Seventeen Rounds of Paired Mutation in an Antibody Fv Against a RelE/ParE Family Toxin

The target was a type II toxin-antitoxin system RelE/ParE family toxin from Actinomycetes, and the sequence used may be a single domain of it. Residues are numbered sequentially along each chain.

Target sequence: MTYRWSQLDEARTELREAASFLEDEREGWGDRFIDAVEAAIASIVESPHTWALHRGKARTPPVHTRSVAGFRYDIKYLVHGEEVVIIAYAHERRRPEYWARRVTS

Starting antibody Fv, heavy and light chains: VH: QVQLQESGPGLVAPSQSLSITCTVSGFSLTSYAVNWVRQPPGKGLEWLGMIWRSGSTDYNSALKSRLSISKDNSKSQVFLKMNSLHTDDTARYYCARRLFLAMDYWGQGTTVTVSS VL: DIVLTQSPASLSASVGETVTITCRASGNMLGFLAWYQQKQGKSPQLLVYYADELEDGVPSRFSGSGSGTQYSLKINSLQPDDFGSYYCQHARVPTTFGGGTKLEIK

The two are predicted to dock like this:
Amino acid sequence: MTYRWSQLDEARTELREAASFLEDEREGWGDRFIDAVEAAIASIVESPHTWALHRGKARTPPVHTRSVAGFRYDIKYLVHGEEVVIIAYAHERRRPEYWARRVTS
Amino acid sequence: QVQLQESGPGLVAPSQSLSITCTVSGFSLTSYAVNWVRQPPGKGLEWLGMIWRSGSTDYNSALKSRLSISKDNSKSQVFLKMNSLHTDDTARYYCARRLFLAMDYWGQGTTVTVSS
Amino acid sequence: DIVLTQSPASLSASVGETVTITCRASGNMLGFLAWYQQKQGKSPQLLVYYADELEDGVPSRFSGSGSGTQYSLKINSLQPDDFGSYYCQHARVPTTFGGGTKLEIK
Repeated sequence: MTYRWSQLDEARTELREAASFLEDEREGWGDRFIDAVEAAIASIVESPHTWALHRGKARTPPVHTRSVAGFRYDIKYLVHGEEVVIIAYAHERRRPEYWARRVTS
Repeated sequence: QVQLQESGPGLVAPSQSLSITCTVSGFSLTSYAVNWVRQPPGKGLEWLGMIWRSGSTDYNSALKSRLSISKDNSKSQVFLKMNSLHTDDTARYYCARRLFLAMDYWGQGTTVTVSS
Repeated sequence: DIVLTQSPASLSASVGETVTITCRASGNMLGFLAWYQQKQGKSPQLLVYYADELEDGVPSRFSGSGSGTQYSLKINSLQPDDFGSYYCQHARVPTTFGGGTKLEIK
């Protein structure tokens, strides 16, 4: 079954910034990145508990990580009820858990 | 000052080809992609295609068999060619500069009437 | 391809009113939506990009919002110069436009 999903405002901003940065690096990469993000989200909402837990501070609900194929970004998400909540589109070189303040518990 | 200006034939017979030139100023075609958009009288906007900075192109899939977009960077010109015209191709044709995920500057458009 | 459905197709309103135009997508757009204004006989002009970011020079009485498949353009305190047609766009390649909303006086 496919879950509903949403994203935090901070994640939405990160998606836009990442796509813009990649397009500036090479023409067409912004669109390809968005395509890869869409594919990653589709895999998440199809089986949200299948993908790896983020390694770090324990949380309730736990935070999962899903790579964006072909790009150095990970999607950080949690499952709340029947909804996937995307909390970050994290570049691999960002400080670990820089997004932690977005999940108050 | 960014400007785009379309120049076309005005009236064209069915089954013939349409050629429109977009002349740009205030920016380089090596720095920005350019879109083509048309609008039939009293109707909405329809994206036709675009030419990337590199010279690569993308087209509206419904029209791509009849479209060709090219450019001459040194002349600051983008060209639209459409083959096998129908009366349904009567429209105002625009070129528009691509800012990533938007069309920030538009030409004033040129009207093309396809009629016997 | 993403299909965009705008509503209403036409709308009559008075100067000073607040109106909202909606754009519904056949799939999640991830906020990659732009809004354009087209006055009678003129070219379209960019108003909003990335769903809610105002283009430079656009009055603050315009605002965009939305996420996923549902987006809106709000115009507070309509001015005479605001009447015309409004289009949403799925701002990716290949791109698509909504069918438009005609905003008329009265």

Every structure and every verdict on binding described below was computed; none was measured.

The first round took the starting design as the reference and made two light-chain mutations, Leu30Phe and Glu53Trp. Leu30 had packed against target Trp5, Leu15 and Glu38, while Glu53 had formed a salt bridge with target Arg16. The pair was strongly disfavored by the calculation, and the reference stayed as it was. Phe30 kept its predecessor's contacts and added target Ile34, whereas Trp53 only lay against Arg16. Losing the negative charge beside Arg16 probably contributed, but the cost of the larger side chain at position 30 could not be separated from it.

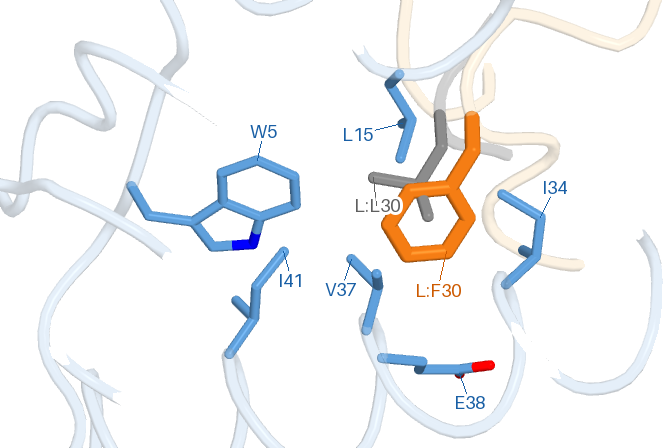
Light-chain Leu30Phe near target Trp5, Leu15, Ile34 and Glu38, with the old side chain in gray, the new one in orange and the target's residues in blue. In every panel, a dashed line is a polar contact in that particular model; a bond that most other predictions lack is treated as absent in the text.

The next round changed light-chain Phe32Leu and Tyr50Met. Phe32 had packed on target Leu15 and Ile34, and Tyr50 on target Arg16. The double mutant scored far below the reference, which was retained. The prediction no longer settled on one way of docking, so neither new residue had contacts that could be trusted. Both mutations removed an aromatic ring, and that shared loss is a plausible reason, though the round did not show which ring mattered more.

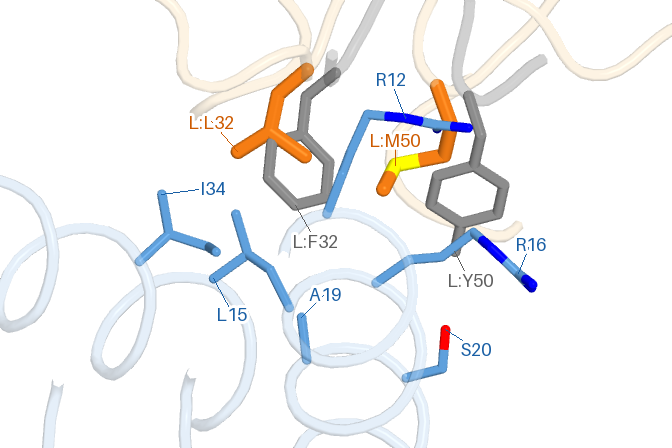
Light-chain Phe32Leu and Tyr50Met, drawn with target Arg12, Leu15, Arg16 and Ile34.

Heavy-chain Arg98Ser was then combined with light-chain Asn28Tyr. Arg98 had made salt bridges with target Glu23 and Asp31, and Asn28 had rested on target Trp5. The calculation placed this version level with the reference, and it was not carried forward. Ser98 had no lasting contact with the target, while Tyr28 still packed on Trp5. The side chain of heavy-chain Arg53 gained a hydrogen bond to the backbone of Glu23. Either the lost salt bridges were worth little or the other changes made up for them; the contacts do not decide between the two.

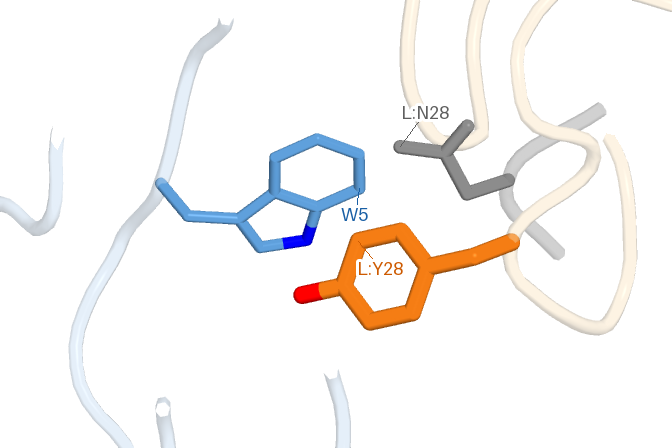
Light-chain Asn28Tyr beside target Trp5.

Heavy-chain Trp52Lys and light-chain Glu53Gln came next. Trp52 had packed on target Glu27, and Glu53 had held its salt bridge with target Arg16. Together they were predicted to weaken binding, and the reference remained in place. The antibody shifted on the target, and neither Lys52 nor Gln53 kept a steady contact. Backbone hydrogen bonds from heavy-chain Arg53 and Ser54 to Glu27 also disappeared. Neutral Gln cannot pair with the charge of Arg16, which may explain part of the loss; the share due to Lys52 was unresolved.

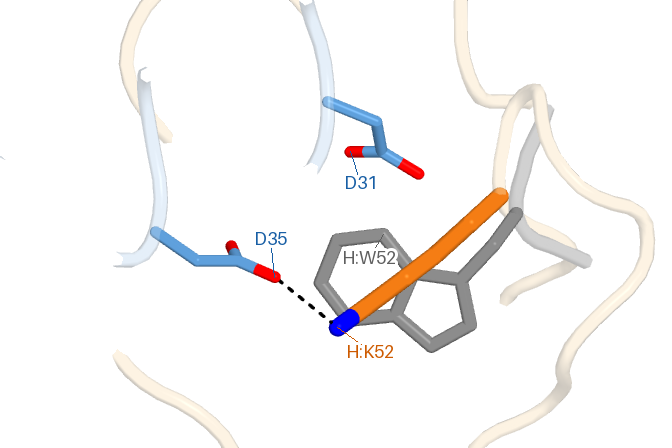
Heavy-chain Trp52Lys near target Asp31 and Asp35, with the old binder laid onto the new pose.

Two neighboring light-chain acids were replaced in the following round, through Asp52His and Glu53Arg. Asp52 had formed a salt bridge with target Arg12, and Glu53 one with target Arg16. This version scored far below the reference and was set aside. His52 still packed on Arg12, but Arg53 brought a positive charge close to that of Arg16. Repulsion there, together with the loss of both acids, is the likely reason. On the heavy chain, Arg98 also lost its salt bridge with target Asp31.

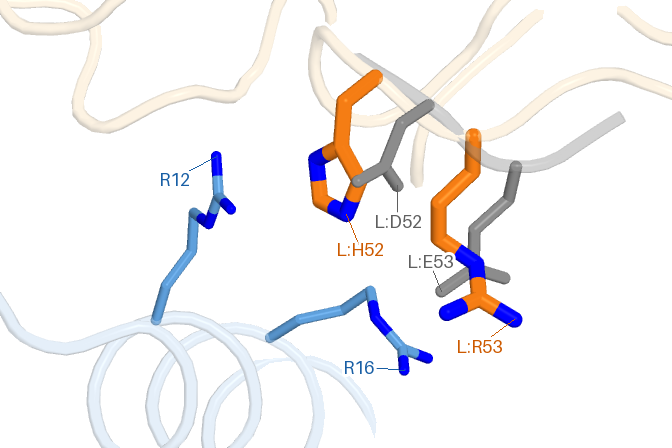
Light-chain Asp52His and Glu53Arg facing target Arg12 and Arg16.

The heavy chain alone was altered next, by Trp52Arg and Asp58Glu. Trp52 had packed on target Glu27, and Asp58 had made no steady contact. The calculation found no real difference, so the reference was kept. Arg52 packed on Glu27 as Trp had, and Glu58 remained uninvolved. Meanwhile heavy-chain Arg53 lost its salt bridge with Glu27, and Arg98 lost those with Glu23 and Asp31. The contacts do not explain why these losses carried no predicted penalty.

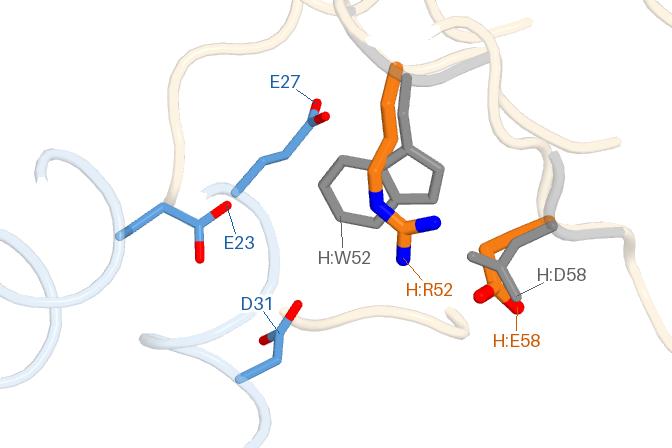
Heavy-chain Trp52Arg and Asp58Glu, drawn with target Glu23, Glu27 and Asp31.

Another heavy-chain pair followed, Ser54Asp and Phe100Tyr. Ser54 had given a backbone hydrogen bond to target Glu27, and Phe100 had packed on target Ala19, Ser20, Glu23 and Gly30. The double mutant was strongly disfavored by the calculation, leaving the reference unchanged. Asp54 kept the backbone hydrogen bond but set a negative charge near that of Glu27. Tyr100 retained only a slight touch on Ser20. Like charges at one site and lost packing at the other could each have contributed, and the round did not isolate either.

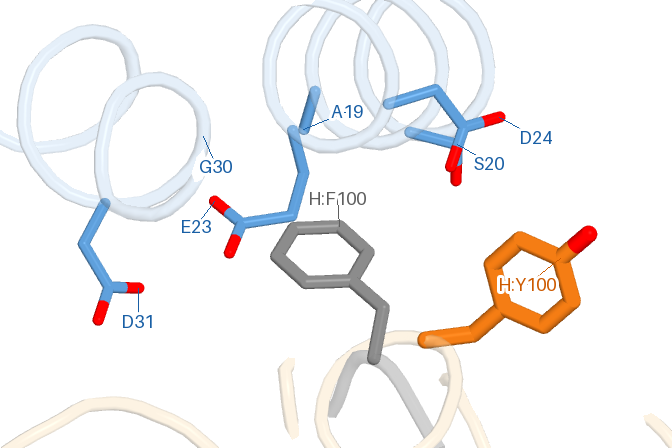
Heavy-chain Phe100Tyr near target Ala19, Ser20, Glu23 and Gly30.

The light chain then received Asp52Glu and Arg92Phe. Asp52 had its salt bridge with target Arg12. Arg92 had salt bridges with target Asp31, Asp35 and Glu38, a side-chain hydrogen bond to the backbone of Asp31, and packing on Ile34. Binding was predicted to weaken greatly, and the mutations were dropped. No docked arrangement emerged with confidence, so no new contacts could be read. Phe cannot supply the positive charge that had faced three target acids, which probably mattered; the effect of the longer acid at position 52 remained unknown.

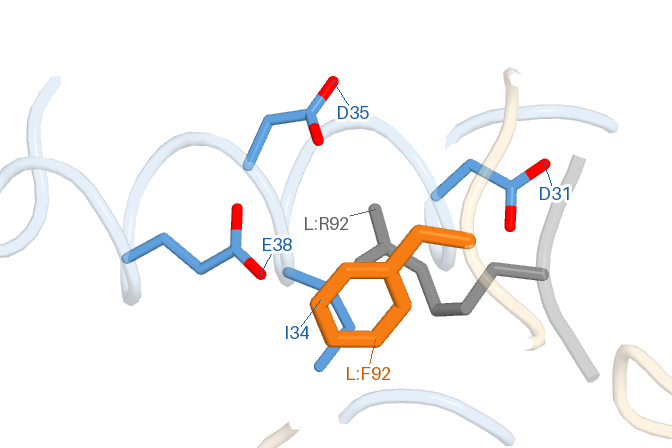
Light-chain Arg92Phe among target Asp31, Ile34, Asp35 and Glu38.

Heavy-chain Phe100Leu was paired with light-chain Asn28Asp. Phe100 had packed on target Ala19, Ser20, Glu23 and Gly30, and Asn28 on target Trp5. The result fell far below the reference, which was again retained. Leu100 made only marginal contact with Ser20, while Asp28 still packed on Trp5. As with Tyr at position 100, most of the packing by Phe was gone, and this is the likelier source of the loss. A contribution from the new charge at position 28 could not be excluded.

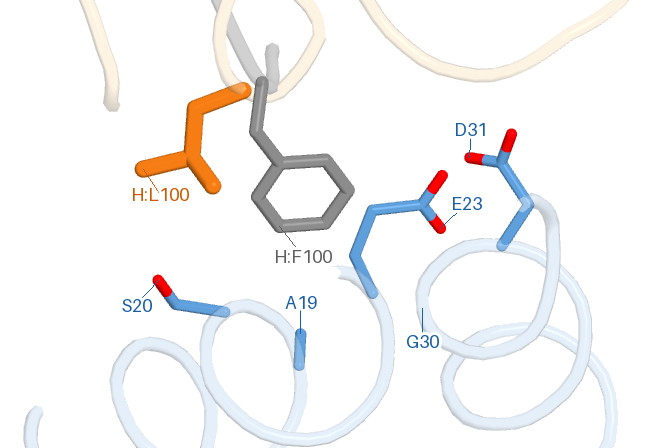
Heavy-chain Phe100Leu near target Ala19, Ser20, Glu23 and Gly30.

In the next round, heavy-chain Trp52Leu accompanied light-chain Asn28Met. Trp52 had packed on target Glu27, and Asn28 on target Trp5. This pair scored above the reference and became the new reference. Leu52 and Met28 packed on the same target residues as their predecessors, so the contacts alone do not explain the gain. A nonpolar side chain beside Trp5 may have helped, but the two mutations were not tested apart.

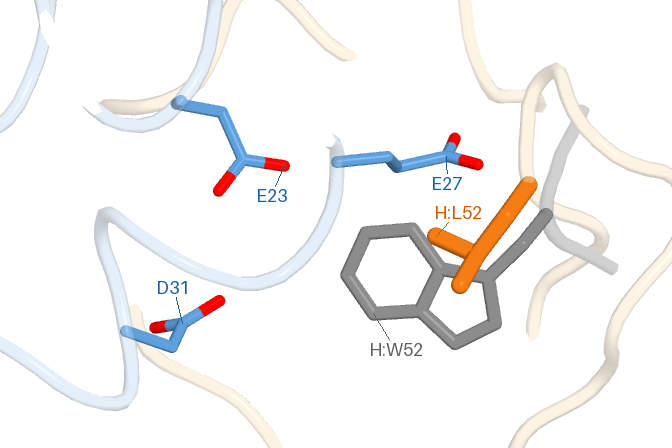
Heavy-chain Trp52Leu, drawn with target Glu23, Glu27 and Asp31.

Light-chain Gly31Asp and Tyr50Phe were added to that design. Gly31 had no steady contact. Tyr50 packed on target Arg12 and Arg16 and made hydrogen bonds with Arg12 through both its backbone and its side chain. The calculation favored the change, and both mutations were carried forward. Light-chain Asp31 packed on Arg12 and formed a salt bridge with it. Phe50 kept the packing and the backbone hydrogen bond but lost the one from the side chain. Met28 also reached target Glu38 and Ile41. The new opposite charge beside Arg12 offers a reasonable explanation, although Phe50 may have shared in the gain.

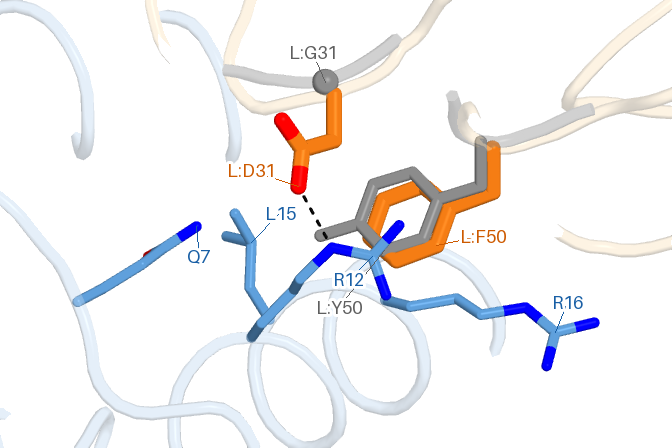
Light-chain Gly31Asp and Tyr50Phe around target Arg12, Leu15 and Arg16.

Heavy-chain Leu52Lys and Leu99Glu were tried on the updated reference. Leu52 had packed on target Glu27, whereas Leu99 had no steady contact. The pair was predicted to strengthen binding and was adopted as the reference. Lys52 still packed on Glu27, and Glu99 remained without a lasting contact. A positive charge near Glu27 suits that residue, though no salt bridge was seen from Lys52. Any contribution from Glu99 was left unexplained by the contacts.

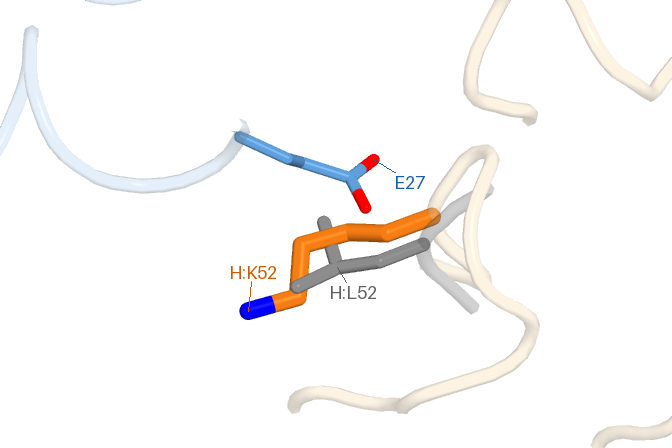
Heavy-chain Leu52Lys beside target Glu27.

Heavy-chain Arg53Pro was next combined with light-chain Phe32Thr. Arg53 had packed on target Glu27, bound it through a salt bridge and a backbone hydrogen bond, and reached the backbone of Glu23 with its side chain. Phe32 had packed on target Leu15 and Ile34. The double mutant scored far below the reference and went no further. Pro53 scarcely met Glu27, and Thr32 kept only Ile34. Light-chain Arg92 also lost its bonds to target Asp31. Loss of the positive charge at position 53 and of the aromatic ring at position 32 are both likely causes.

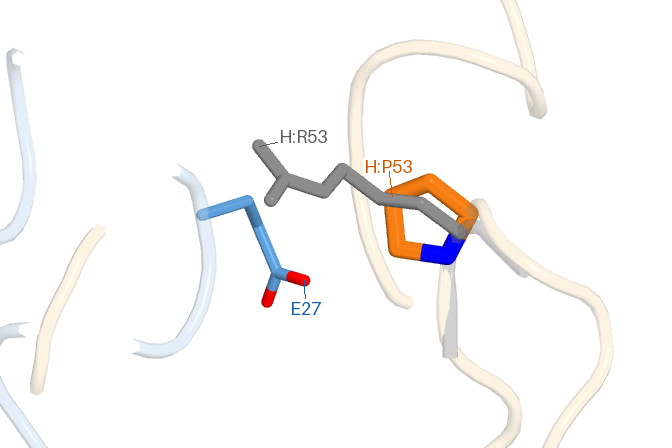
Heavy-chain Arg53Pro near target Glu27, with the old binder laid onto the new pose.

The following round returned to the light chain with Glu53Arg and Arg92Asn. Glu53 had its salt bridge with target Arg16, and Arg92 had its salt bridges with target Asp31, Asp35 and Glu38, as well as packing on Ile34. The calculation disfavored the pair, and the reference held. Arg53 gained a hydrogen bond to target Thr13 but sat close to the like charge of Arg16. Asn92 packed on Ile34 without any salt bridge. Charge was therefore poorly matched at one site and missing at the other, a likely joint cause.

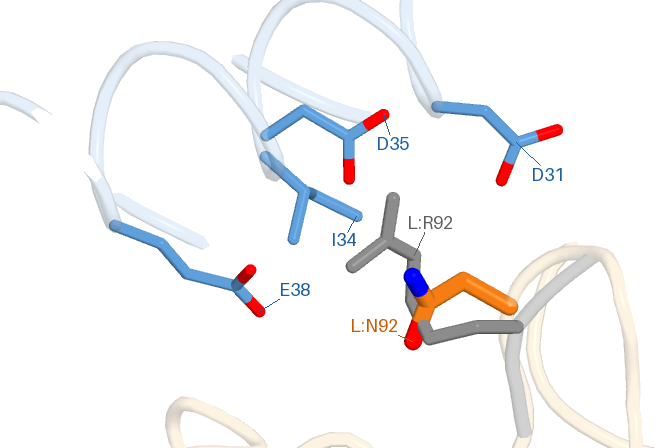
Light-chain Arg92Asn among target Asp31, Ile34, Asp35 and Glu38.

Heavy-chain Arg98Pro and light-chain Asp52Asn were then introduced. Arg98 had a salt bridge with target Asp31, and Asp52 one with target Arg12. Predicted binding weakened, and neither mutation was kept. Pro98 had no steady contact; Asn52 replaced the salt bridge with a hydrogen bond to Arg12. Heavy-chain Arg53 no longer packed on Glu27, nor light-chain Val93 on Asp31. Asn is polar but uncharged, so a weaker match to Arg12 may account for some of the decline, with the effect of Pro98 unresolved.

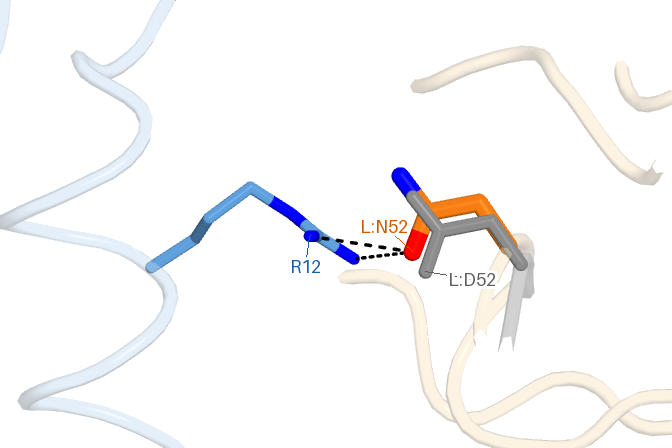
Light-chain Asp52Asn facing target Arg12.

A milder pair followed: heavy-chain Arg98Lys with light-chain Val93Leu. Arg98 had its salt bridge with target Asp31, and Val93 packed on the same residue. The new version scored level with the reference, which was left unaltered. Lys98 kept the positive charge but made no steady contact, and Leu93 touched Asp31 only lightly. These contacts seem to have contributed little, although opposing effects could also have cancelled.

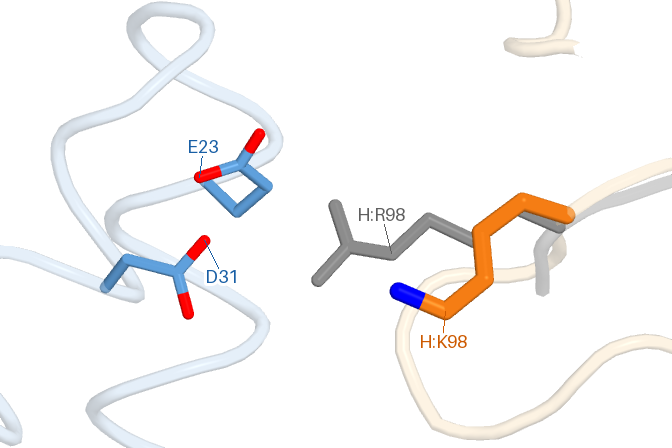
Heavy-chain Arg98Lys near target Glu23 and Asp31.

Heavy-chain Lys52Gln and light-chain Asp31Val were tested together. Lys52 had packed on target Glu27, and light-chain Asp31 had packed on target Arg12 and formed a salt bridge with it. The calculation strongly disfavored the pair, and the reference stood. Gln52 still packed on Glu27, but Val31 only brushed target Gln7, Arg12 and Leu15. Heavy-chain Phe100 also lost its packing on Ala19 and Glu23. The missing negative charge beside Arg12 is a likely contributor, with some uncertainty left by the change at position 52.

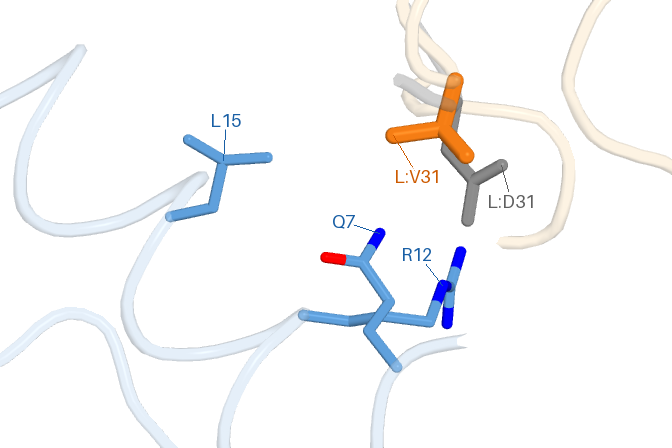
Light-chain Asp31Val near target Gln7, Arg12 and Leu15.

The best design was therefore the one reached with heavy-chain Leu52Lys and Leu99Glu. Relative to the start it carried heavy-chain Trp52Lys and Leu99Glu and light-chain Asn28Met, Gly31Asp and Tyr50Phe, and it was predicted to bind far better.

Best design, heavy and light chains: VH: QVQLQESGPGLVAPSQSLSITCTVSGFSLTSYAVNWVRQPPGKGLEWLGMIKRSGSTDYNSALKSRLSISKDNSKSQVFLKMNSLHTDDTARYYCARREFLAMDYWGQGTTVTVSS VL: DIVLTQSPASLSASVGETVTITCRASGMMLDFLAWYQQKQGKSPQLLVYFADELEDGVPSRFSGSGSGTQYSLKINSLQPDDFGSYYCQHARVPTTFGGGTKLEIK

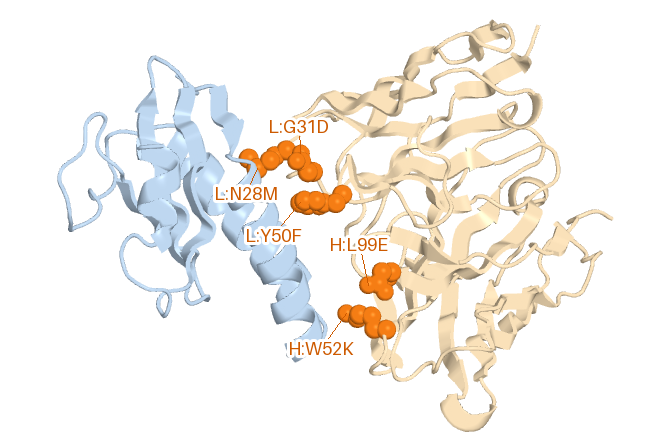
The whole final complex, with the target in pale blue, the binder in pale orange and the side chains that differ from the start as orange spheres.

Taken together, the predictions favor a binder that matches the target's charges around a nonpolar center. Target Arg12 and Arg16 call for acids: light-chain Asp31 and Asp52 at the first, Glu53 at the second. No replacement tried at position 52 or 53 gained, and Arg at position 53 looks especially unsuitable beside Arg16, though each was tested with a partner. Target Asp31, Asp35 and Glu38 call for the positive charge of light-chain Arg92. Target Glu27 suits heavy-chain Arg53, while an acid at position 54 is best avoided.

In the nonpolar parts, the predictions favor keeping heavy-chain Phe100, since both Tyr and Leu lost most of its packing, and light-chain Phe32 against Leu15 and Ile34. Light-chain Leu30 is also safer than Phe. Met at light-chain position 28 and Phe at position 50 belong to the best design, but their separate value was not shown. Heavy-chain position 52 tolerates several side chains, with Lys in the best design. Heavy-chain position 98 appears less demanding, as Ser and Lys left the score unchanged, though Pro appeared in a weaker pair. The benefit of Glu99 remains unexplained.